# Fitting a nanobody to a Hamiltosporidium Sm-like protein

The surface covered by this nanobody consisted mostly of β-strands, mixing polar and charged side chains with a hydrophobic patch. It belonged to a putative U6 snRNA-associated Sm-like protein from Hamiltosporidium.

Target sequence: MYPLTLIRISKGKNIEVELKNNDIYEGQLIECDLLMNMHLSTVVVKSLSKDPYFLEDCFLKGSVIKFVKLKENAMNKQEILEKRSQKNKVK

Starting nanobody: QVQLQESGGGLVQPGGSLRLSCAASGFTFSSANARWYRQAPGEEREFVAFIFKDGSLTNYADSVKGRFTISRDNGKNTLYLQMNSLKPEDTAVYFCVAGRLGGSPSWGQGTQVTVSS

Folding the sequences together gives this model.
């Protein structure tokens, strides 16, 4: 699990967000506030119960987010932070 | 080095057609979602079309639905925009945009499309 600060520095990058209902949102992080409310753009929603679909913009309340998945490019900064702190959780 | 190079723009009469191409290099294009934006003089950039990395999902701005078709050939690292029934309102610089999960989107330099009667 990432600290909120690491998520917020991924602004502008494509990220993956899994919601508590298990839907997966893949899109560009436009903004993330201190309550983990997020604005994503160009989002593909992957649902277990429906075919995938597209949203030009979506706004997610932090309260519905289960976890955030950052990939290799954002991981460079995350890897640096993890090396400076203990490492037993990532992703 | 990541590069996106658009081509295929030009001057065309209303009702005409153009096909834009975007050649991608310096990254694994088949892992990147891709899209087209356009920008008319004095206006903000406007979303045009989106295509998922494997080609299985597309979406269009309402203003171009039924007239434009986005496609990709991952074997050739190329993104396409087929533009039919062109209108003067479609006049703009068209940008190719692509980005992999975990990366920032890369932008091409743009290609001018001018639709003039």
């Amino acid at each position: 699990m990432y600290p909120l600060t690491l998520i917020r520095i991924s602004k502008g990058k494509n990220i993956e967000v899994e919601l508590k209902n298990n839907d997966i949102y893949e899109g560009q992080l436009i903004e993330c506030d201190l309550l983990m409310n997020m604005h994503l753009s160009t989002v593909v929603v992957k649902s277990l119960s429906k075919d995938p679909y597209f949203l030009e913009d979506c706004f997610l309340k932090g309260s519905v987010i289960k976890f955030v998945k950052l990939k290799e490019n954002a991981m460079n900064k995350q890897e640096i932070l993890e090396k400076r702190s203990q490492k037993n959780k990532v992703k | 080095q990541v590069q996106l190079q658009e081509s295929g723009g030009g001057l065309v009469q209303p009702g005409g057609s153009l096909r834009l191409s975007c050649a991608a290099s310096g990254f694994t294009f088949s892992s990147a979602n891709a899209r087209w934006y356009r920008q008319a003089p004095g206006e903000e950039r406007e979303f045009v079309a989106f295509i998922f990395k494997d080609g299985s999902l597309t979406n269009y701005a309402d203003s171009v639905k039924g007239r434009f078709t986005i496609s990709r050939d991952n074997g050739k690292n190329t993104l396409y925009l087929q533009m039919n029934s062109l209108k003067p309102e479609d006049t703009a610089v068209y940008f190719c945009v692509a980005g992999r999960l975990g990366g920032s989107p890369s932008w091409g330099q743009g290609t001018q499309v001018t639709v003039s009667s």

The binder's CDR3 loop ran along target Asn14, CDR1 reached target Glu26, Gln28 and Thr42, and CDR2 covered target Val44, Tyr53 and Phe54. Numbering is sequential along each chain, not by an antibody scheme.

Each variant was made from the template, meaning the best design up to that point. All structures and binding effects here were computed, and experiments would be needed to confirm them.

## 1. N33F and R100K

Binder Asn33 hydrogen-bonded to target Glu26, and the backbone of binder Arg100 to target Asn14. The double mutant was a poorer predicted binder and could not be placed reliably. Phenylalanine cannot replace asparagine's hydrogen bond, a possible cause, although this variant did not separate the mutations.

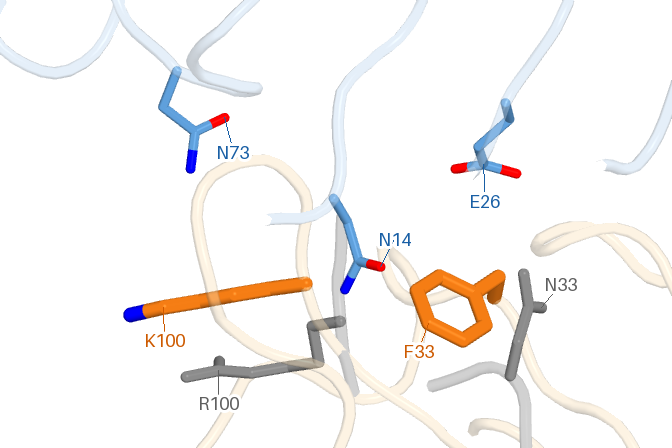
N33F and R100K near target Asn14, Glu26 and Asn73, with old side chains gray, new ones orange and target residues blue. These views use one predicted model apiece and draw its polar contacts as dashes; the text follows the consensus of the predictions, so the two can differ.

## 2. R35G

In CDR1, Arg35 hydrogen-bonded to target Gln28 and Thr42 and rested against the latter. Glycine gave a poorer predicted binder with an uncertain position on the target. Removing the long polar side chain probably cost an anchor.

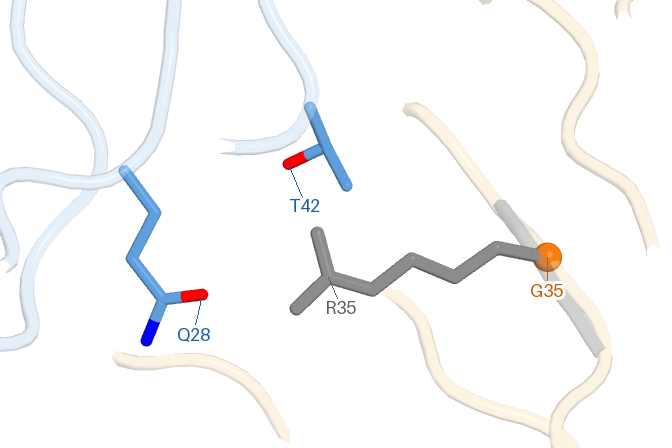
R35G laid onto the template's pose, beside target Gln28 and Thr42.

## 3. R100K

Binder Arg100, whose backbone bonded to target Asn14, was now mutated alone. The result was a comparable predicted binder, and the template stayed. Lysine kept the bond, as suits a main-chain contact, and binder Gly99 added one to the same partner. This pointed to N33F as the likely liability in variant 1.

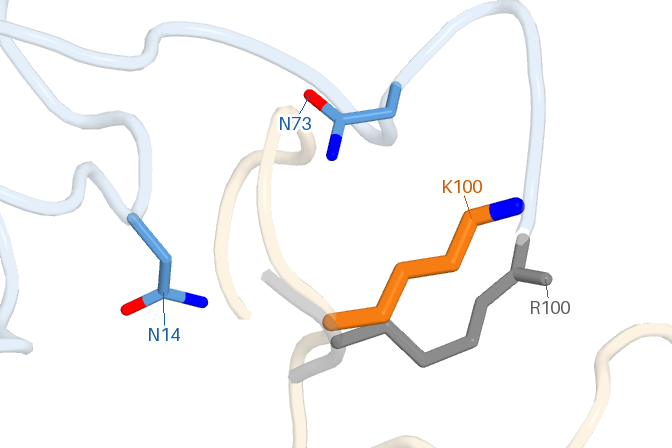
R100K near target Asn14 and Asn73.

## 4. L101F and G103Y

In CDR3, Leu101 lay against target Ile15, Glu16 and Lys71, while Gly103 bonded through its backbone to target Asn14. The pair made a better predicted binder, which became the template.

Phe101 kept leucine's contacts and also reached target Lys69 and Leu70. Tyr103 retained the backbone bonds and leaned on target Lys71. Binder Ser104 gained a hydrogen bond to target Gly12, while binder Arg35 lost its bond to target Thr42. The rings may have helped by covering more surface, including lysine's hydrocarbon stem, but neither could be credited alone.

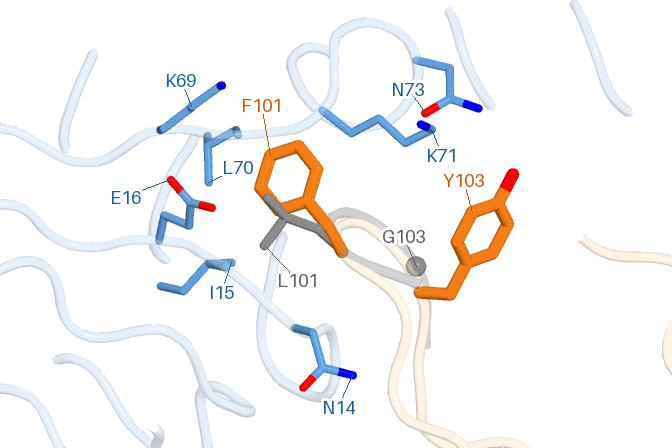
L101F and G103Y among target Asn14, Ile15, Glu16, Lys69, Leu70 and Lys71.

## 5. P105G

Binder Pro105 sat against target Gln28. With glycine there, the nanobody was a much poorer predicted binder, and no dependable arrangement emerged. Trading the most constrained residue for the most flexible may have loosened CDR3 as well as removing a contact.

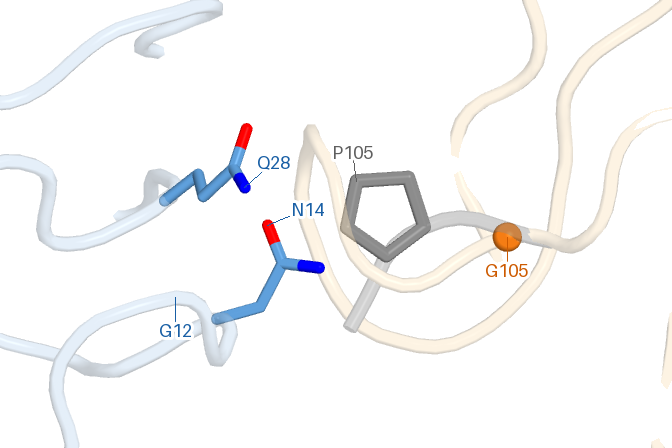
P105G laid onto the template's pose, near target Gly12, Asn14 and Gln28.

## 6. S104G

Ser104 in CDR3 hydrogen-bonded to the backbone of target Gly12. The glycine variant was about as good a predicted binder and was not kept. Gly104 only grazed target Gly12 and Lys13, and binder Phe101 lost contact with target Glu16. The serine's bond apparently contributed little.

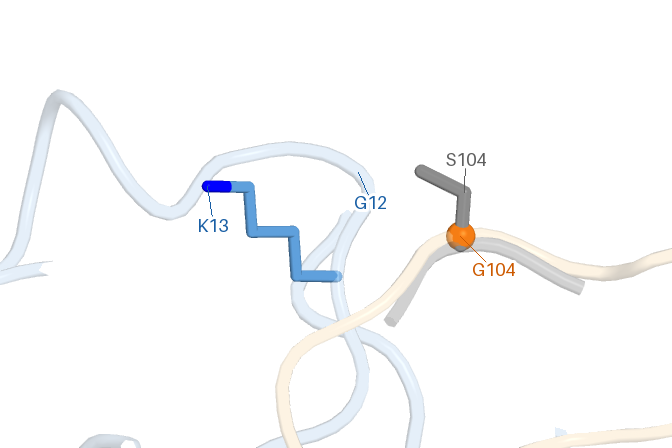
S104G beside target Gly12 and Lys13.

## 7. N33G and L57R

In this template, binder Asn33 only brushed target Glu26 and Val44, whereas Leu57 in CDR2 nestled among target Val44, Pro52, Tyr53 and Phe54. Mutating both produced a far poorer predicted binder without a credible placement. A charge may have been ill suited to that hydrophobic patch, though glycine could also have unsettled CDR1.

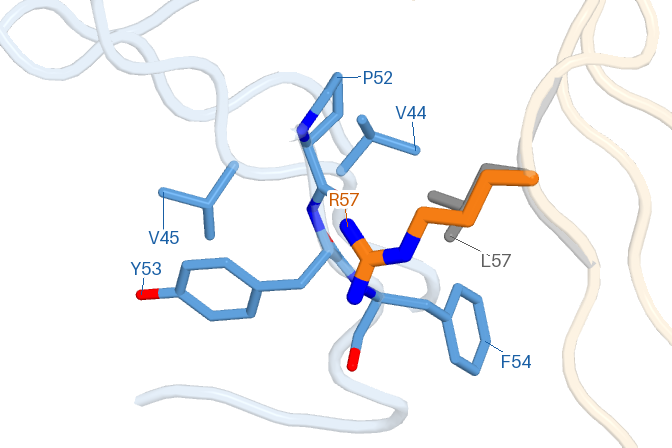
L57R laid onto the template's pose, near target Val44, Pro52, Tyr53 and Phe54.

## 8. F52W and L57Y

Binder Phe52 and Leu57 both touched target Val44, and the leucine also met target Pro52, Tyr53 and Phe54. This variant was a much poorer predicted binder.

Binder Trp52 spread over target Val44, Lys46 and Pro52, but Tyr57 held only target Pro52 and Tyr53. Although hydrogen bonds appeared elsewhere, binder Lys53 lost its salt bridge to target Glu26, and binder Arg100 its bond to target Asn14. The combined bulk may have shifted the interface.

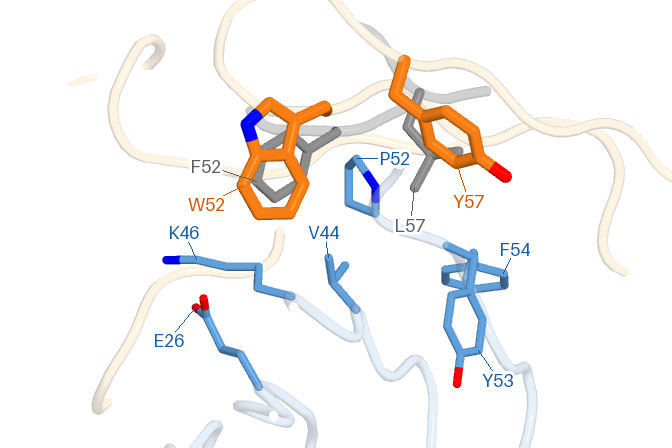
F52W and L57Y with target Glu26, Val44, Lys46, Pro52, Tyr53 and Phe54.

## 9. L57V and G99K

Binder Leu57 occupied the hydrophobic patch, and Gly99 in CDR3 lightly touched target Asn14. A far poorer predicted binder resulted, with its orientation unresolved. Valine may have been too short for the patch, lysine too large for glycine's space, or both.

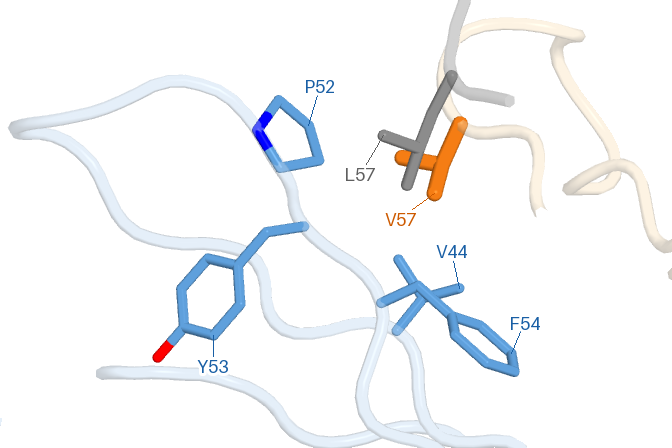
L57V beside target Val44, Pro52, Tyr53 and Phe54.

## 10. F101Y

Binder Phe101 contacted target Ile15, Glu16, Lys69, Leu70 and Lys71. Adding a hydroxyl made a poorer predicted binder. Tyrosine hydrogen-bonded to the backbones of target Lys69 and Lys71 but left Leu70, and the salt bridge from binder Lys53 to target Glu26 disappeared. The new bonds perhaps failed to repay those losses and the cost of stripping water from the hydroxyl.

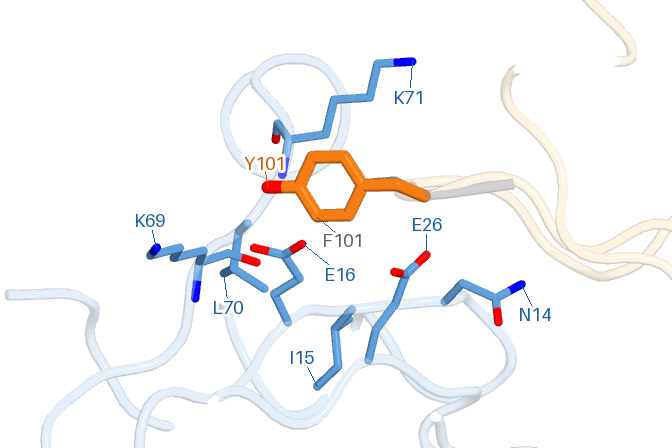
F101Y among target Ile15, Glu16, Lys69, Leu70 and Lys71.

## 11. N33L and G102S

Binder Asn33 skimmed target Glu26 and Val44, and Gly102 in CDR3 paired backbone to backbone with target Asn14. The variant was a much poorer predicted binder and yielded no trustworthy complex. Serine may have disturbed the pairing, but its effect could not be separated from making position 33 nonpolar.

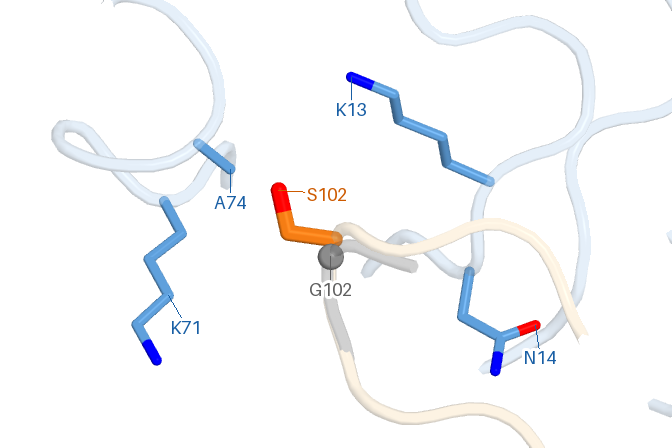
G102S near target Lys13, Asn14, Lys71 and Ala74.

## 12. G99F

Binder Gly99 made only glancing contact with target Asn14. Phenylalanine there gave a poorer predicted binder. The ring met target Asn14 and Thr42, but binder Phe47 parted from target Phe54, and binder Arg100 lost its backbone bond to Asn14. Making room for the ring seemingly displaced useful contacts.

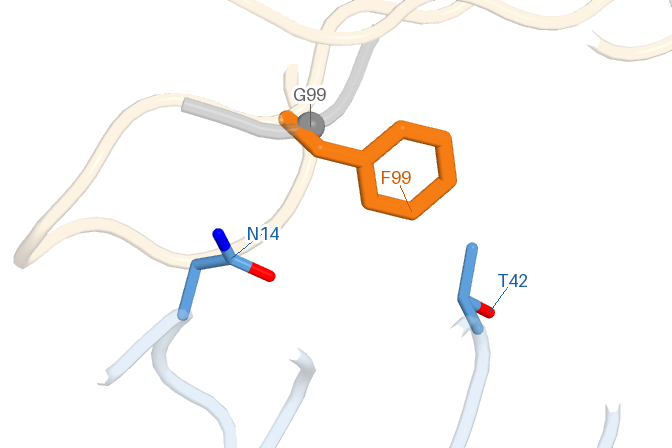
G99F beside target Asn14 and Thr42.

## 13. K53R and S104R

Lys53 in CDR2 formed a salt bridge with target Glu26, and binder Ser104 bonded to the backbone of target Gly12. The two arginines yielded a better predicted binder and were carried forward.

Arg53 kept the bridge, though near the like charge of target Lys46. Arg104 bonded to the backbone of target Lys11 and lay along Gly12 and Lys13. Binder Arg35 gained a bond to target Gln28, while binder Leu57 lost target Phe54. Arginine's reach plausibly helped, at either position or both.

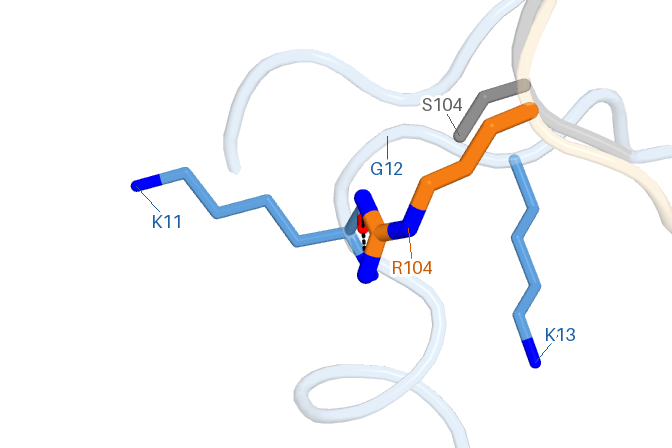
S104R with target Lys11, Gly12 and Lys13.

## 14. F50P

Phe50 in CDR2 covered target Thr42, Val44 and Phe54. The proline variant was a far poorer predicted binder. Pro50 touched only target Phe54. New contacts formed around target Tyr53 and Phe54, but CDR1 lost bonds to target Glu26 and Gln28, and binder Leu57 left target Val44. Proline probably opened a gap and may have distorted the binder's strand.

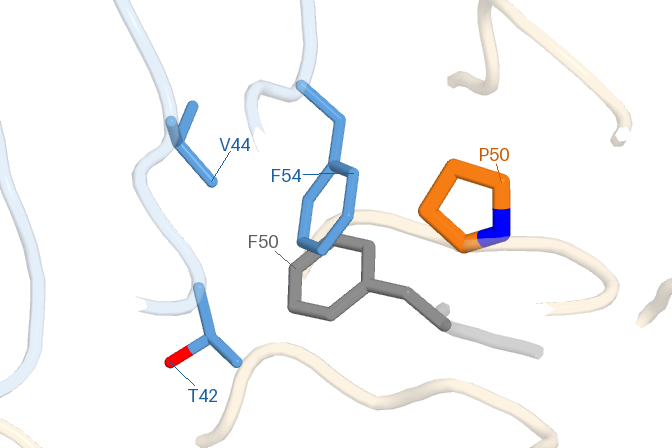
F50P near target Thr42, Val44 and Phe54.

## 15. R100I

Binder Arg100 still held target Asn14 through its backbone. Isoleucine made a better predicted binder and entered the template. That bond persisted, while binder Gly99 gained a bond to Asn14 and binder Tyr103 lost one. These contacts did not clearly explain the improvement, though β-branched isoleucine may have favored an extended backbone.

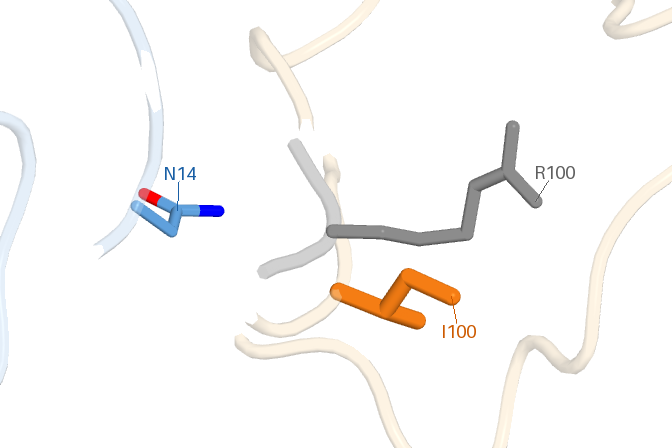
R100I beside target Asn14.

## 16. R104F

Binder Arg104 bonded to the backbone of target Lys11, touched Gly12 and Lys13, and lay near the target's positive Lys83. Its replacement gave a much poorer predicted binder. Phenylalanine kept the packing but not the bond, and binder Arg35 and Gly99 lost bonds as binder Tyr103 regained one. Since glycine had been tolerated in an earlier template, a bulky nonpolar ring in polar surroundings may have mattered beyond the missing bond.

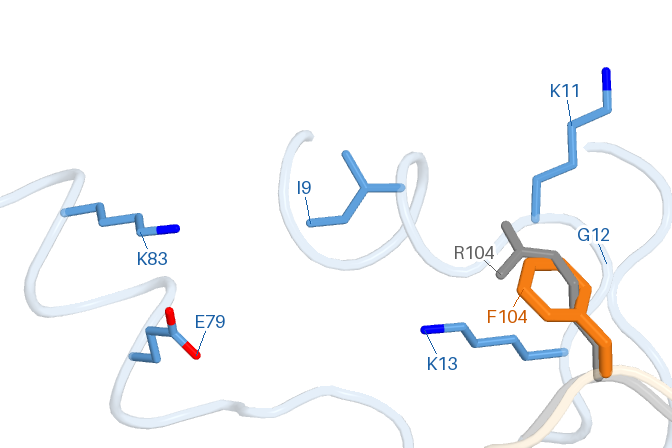
R104F with target Lys11, Gly12, Lys13 and Lys83.

## 17. N59F

Asn59 in CDR2 rested on target Phe54. The phenylalanine variant was a poorer predicted binder. Its ring reached both target Tyr53 and Phe54, but binder Leu57 lost contact with that tyrosine. The neighboring side chains may have competed for the same surface.

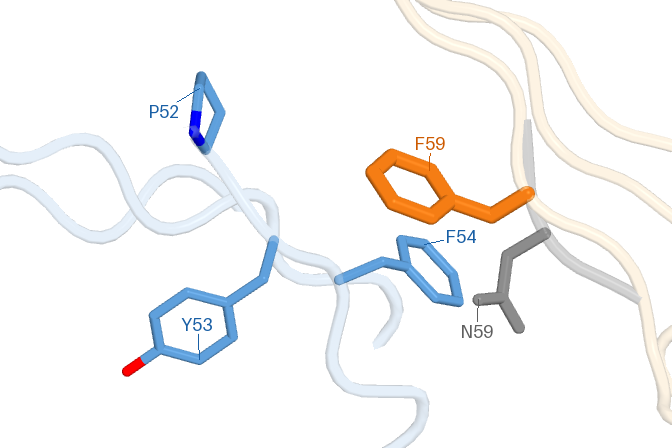
N59F near target Pro52, Tyr53 and Phe54.

## 18. G102E

Binder Gly102 paired with the backbone of target Asn14. Glutamate made the nanobody a far poorer predicted binder. It kept the pairing, touched target Leu70 and Lys71 and bonded to the latter's backbone, while binder Phe101 lost Leu70. The contacts alone did not explain so large a decline; backbone strain or a partly buried charge might have contributed.

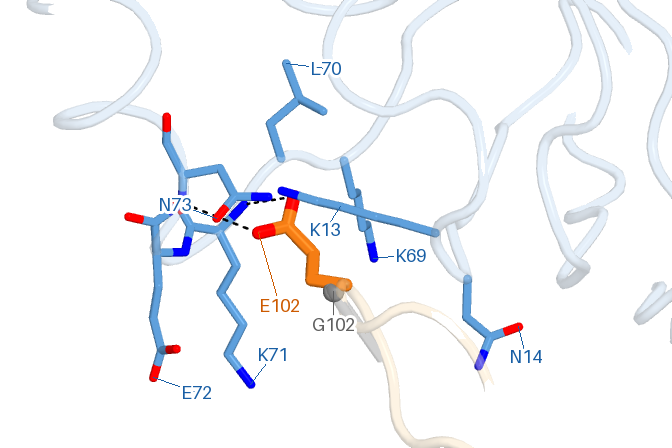
G102E among target Asn14, Lys69, Leu70 and Lys71.

## 19. R53S and Y103S

Binder Arg53 formed the salt bridge to target Glu26, while binder Tyr103 paired with target Asn14 and lay against Lys71 and Met75. The double serine variant was a much poorer predicted binder. Ser53 made no lasting contact, Ser103 kept only the backbone pairing, and binder Phe101 left target Glu16. Losing the bridge, the aromatic packing or both probably outweighed a new contact between binder Phe52 and target Lys46.

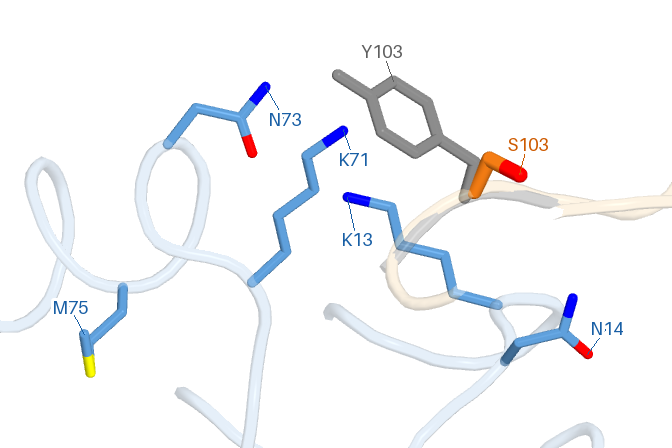
Y103S near target Asn14, Lys71 and Met75.

## The resulting design

Variant 15 was the best overall. Carrying K53R, R100I, L101F, G103Y and S104R, it was a far better predicted binder than the starting nanobody, with a confidently modelled interface.

Final sequence: QVQLQESGGGLVQPGGSLRLSCAASGFTFSSANARWYRQAPGEEREFVAFIFRDGSLTNYADSVKGRFTISRDNGKNTLYLQMNSLKPEDTAVYFCVAGIFGYRPSWGQGTQVTVSS

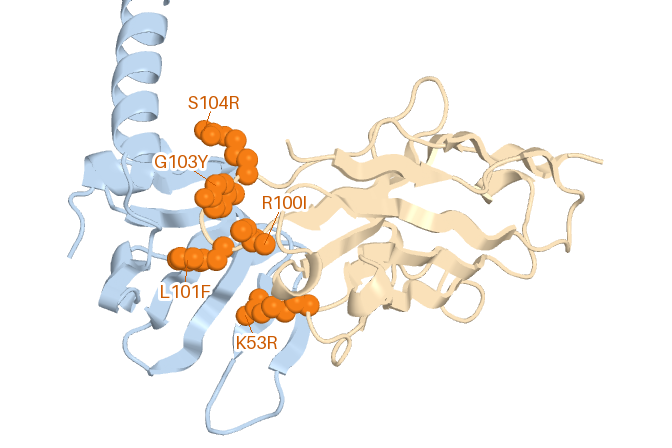
The whole final complex, with the target pale blue, the binder pale orange and side chains that differ from the start as orange spheres.

## What this target wants from a binder

The predictions favored a CDR3 whose backbone hydrogen-bonded along target Asn14, with glycine at binder positions 99 and 102, isoleucine at 100 and proline at 105. Phe101 and Tyr103, introduced together, supplied aromatic packing around target Lys71. Arginines at binder positions 53 and 104, also introduced together, reached target Glu26 and the backbone of Lys11.

Elsewhere, the models favored keeping the binder's polar Asn33 and Arg35 opposite target Glu26, Gln28 and Thr42. They also favored its hydrophobic Phe50, Phe52 and Leu57 over target Val44, Tyr53 and Phe54, flanked by binder Asn59 and the never-mutated framework Phe47.

The predictions argued against extra bulk around that patch, side chains at binder positions 99 and 102, a hydroxyl on Phe101, phenylalanine at 104, and removal of Arg35, Phe50 or Pro105. Several poorer predicted binders gained contacts at the mutated site while losing them elsewhere, so a mutation was best judged across the whole interface.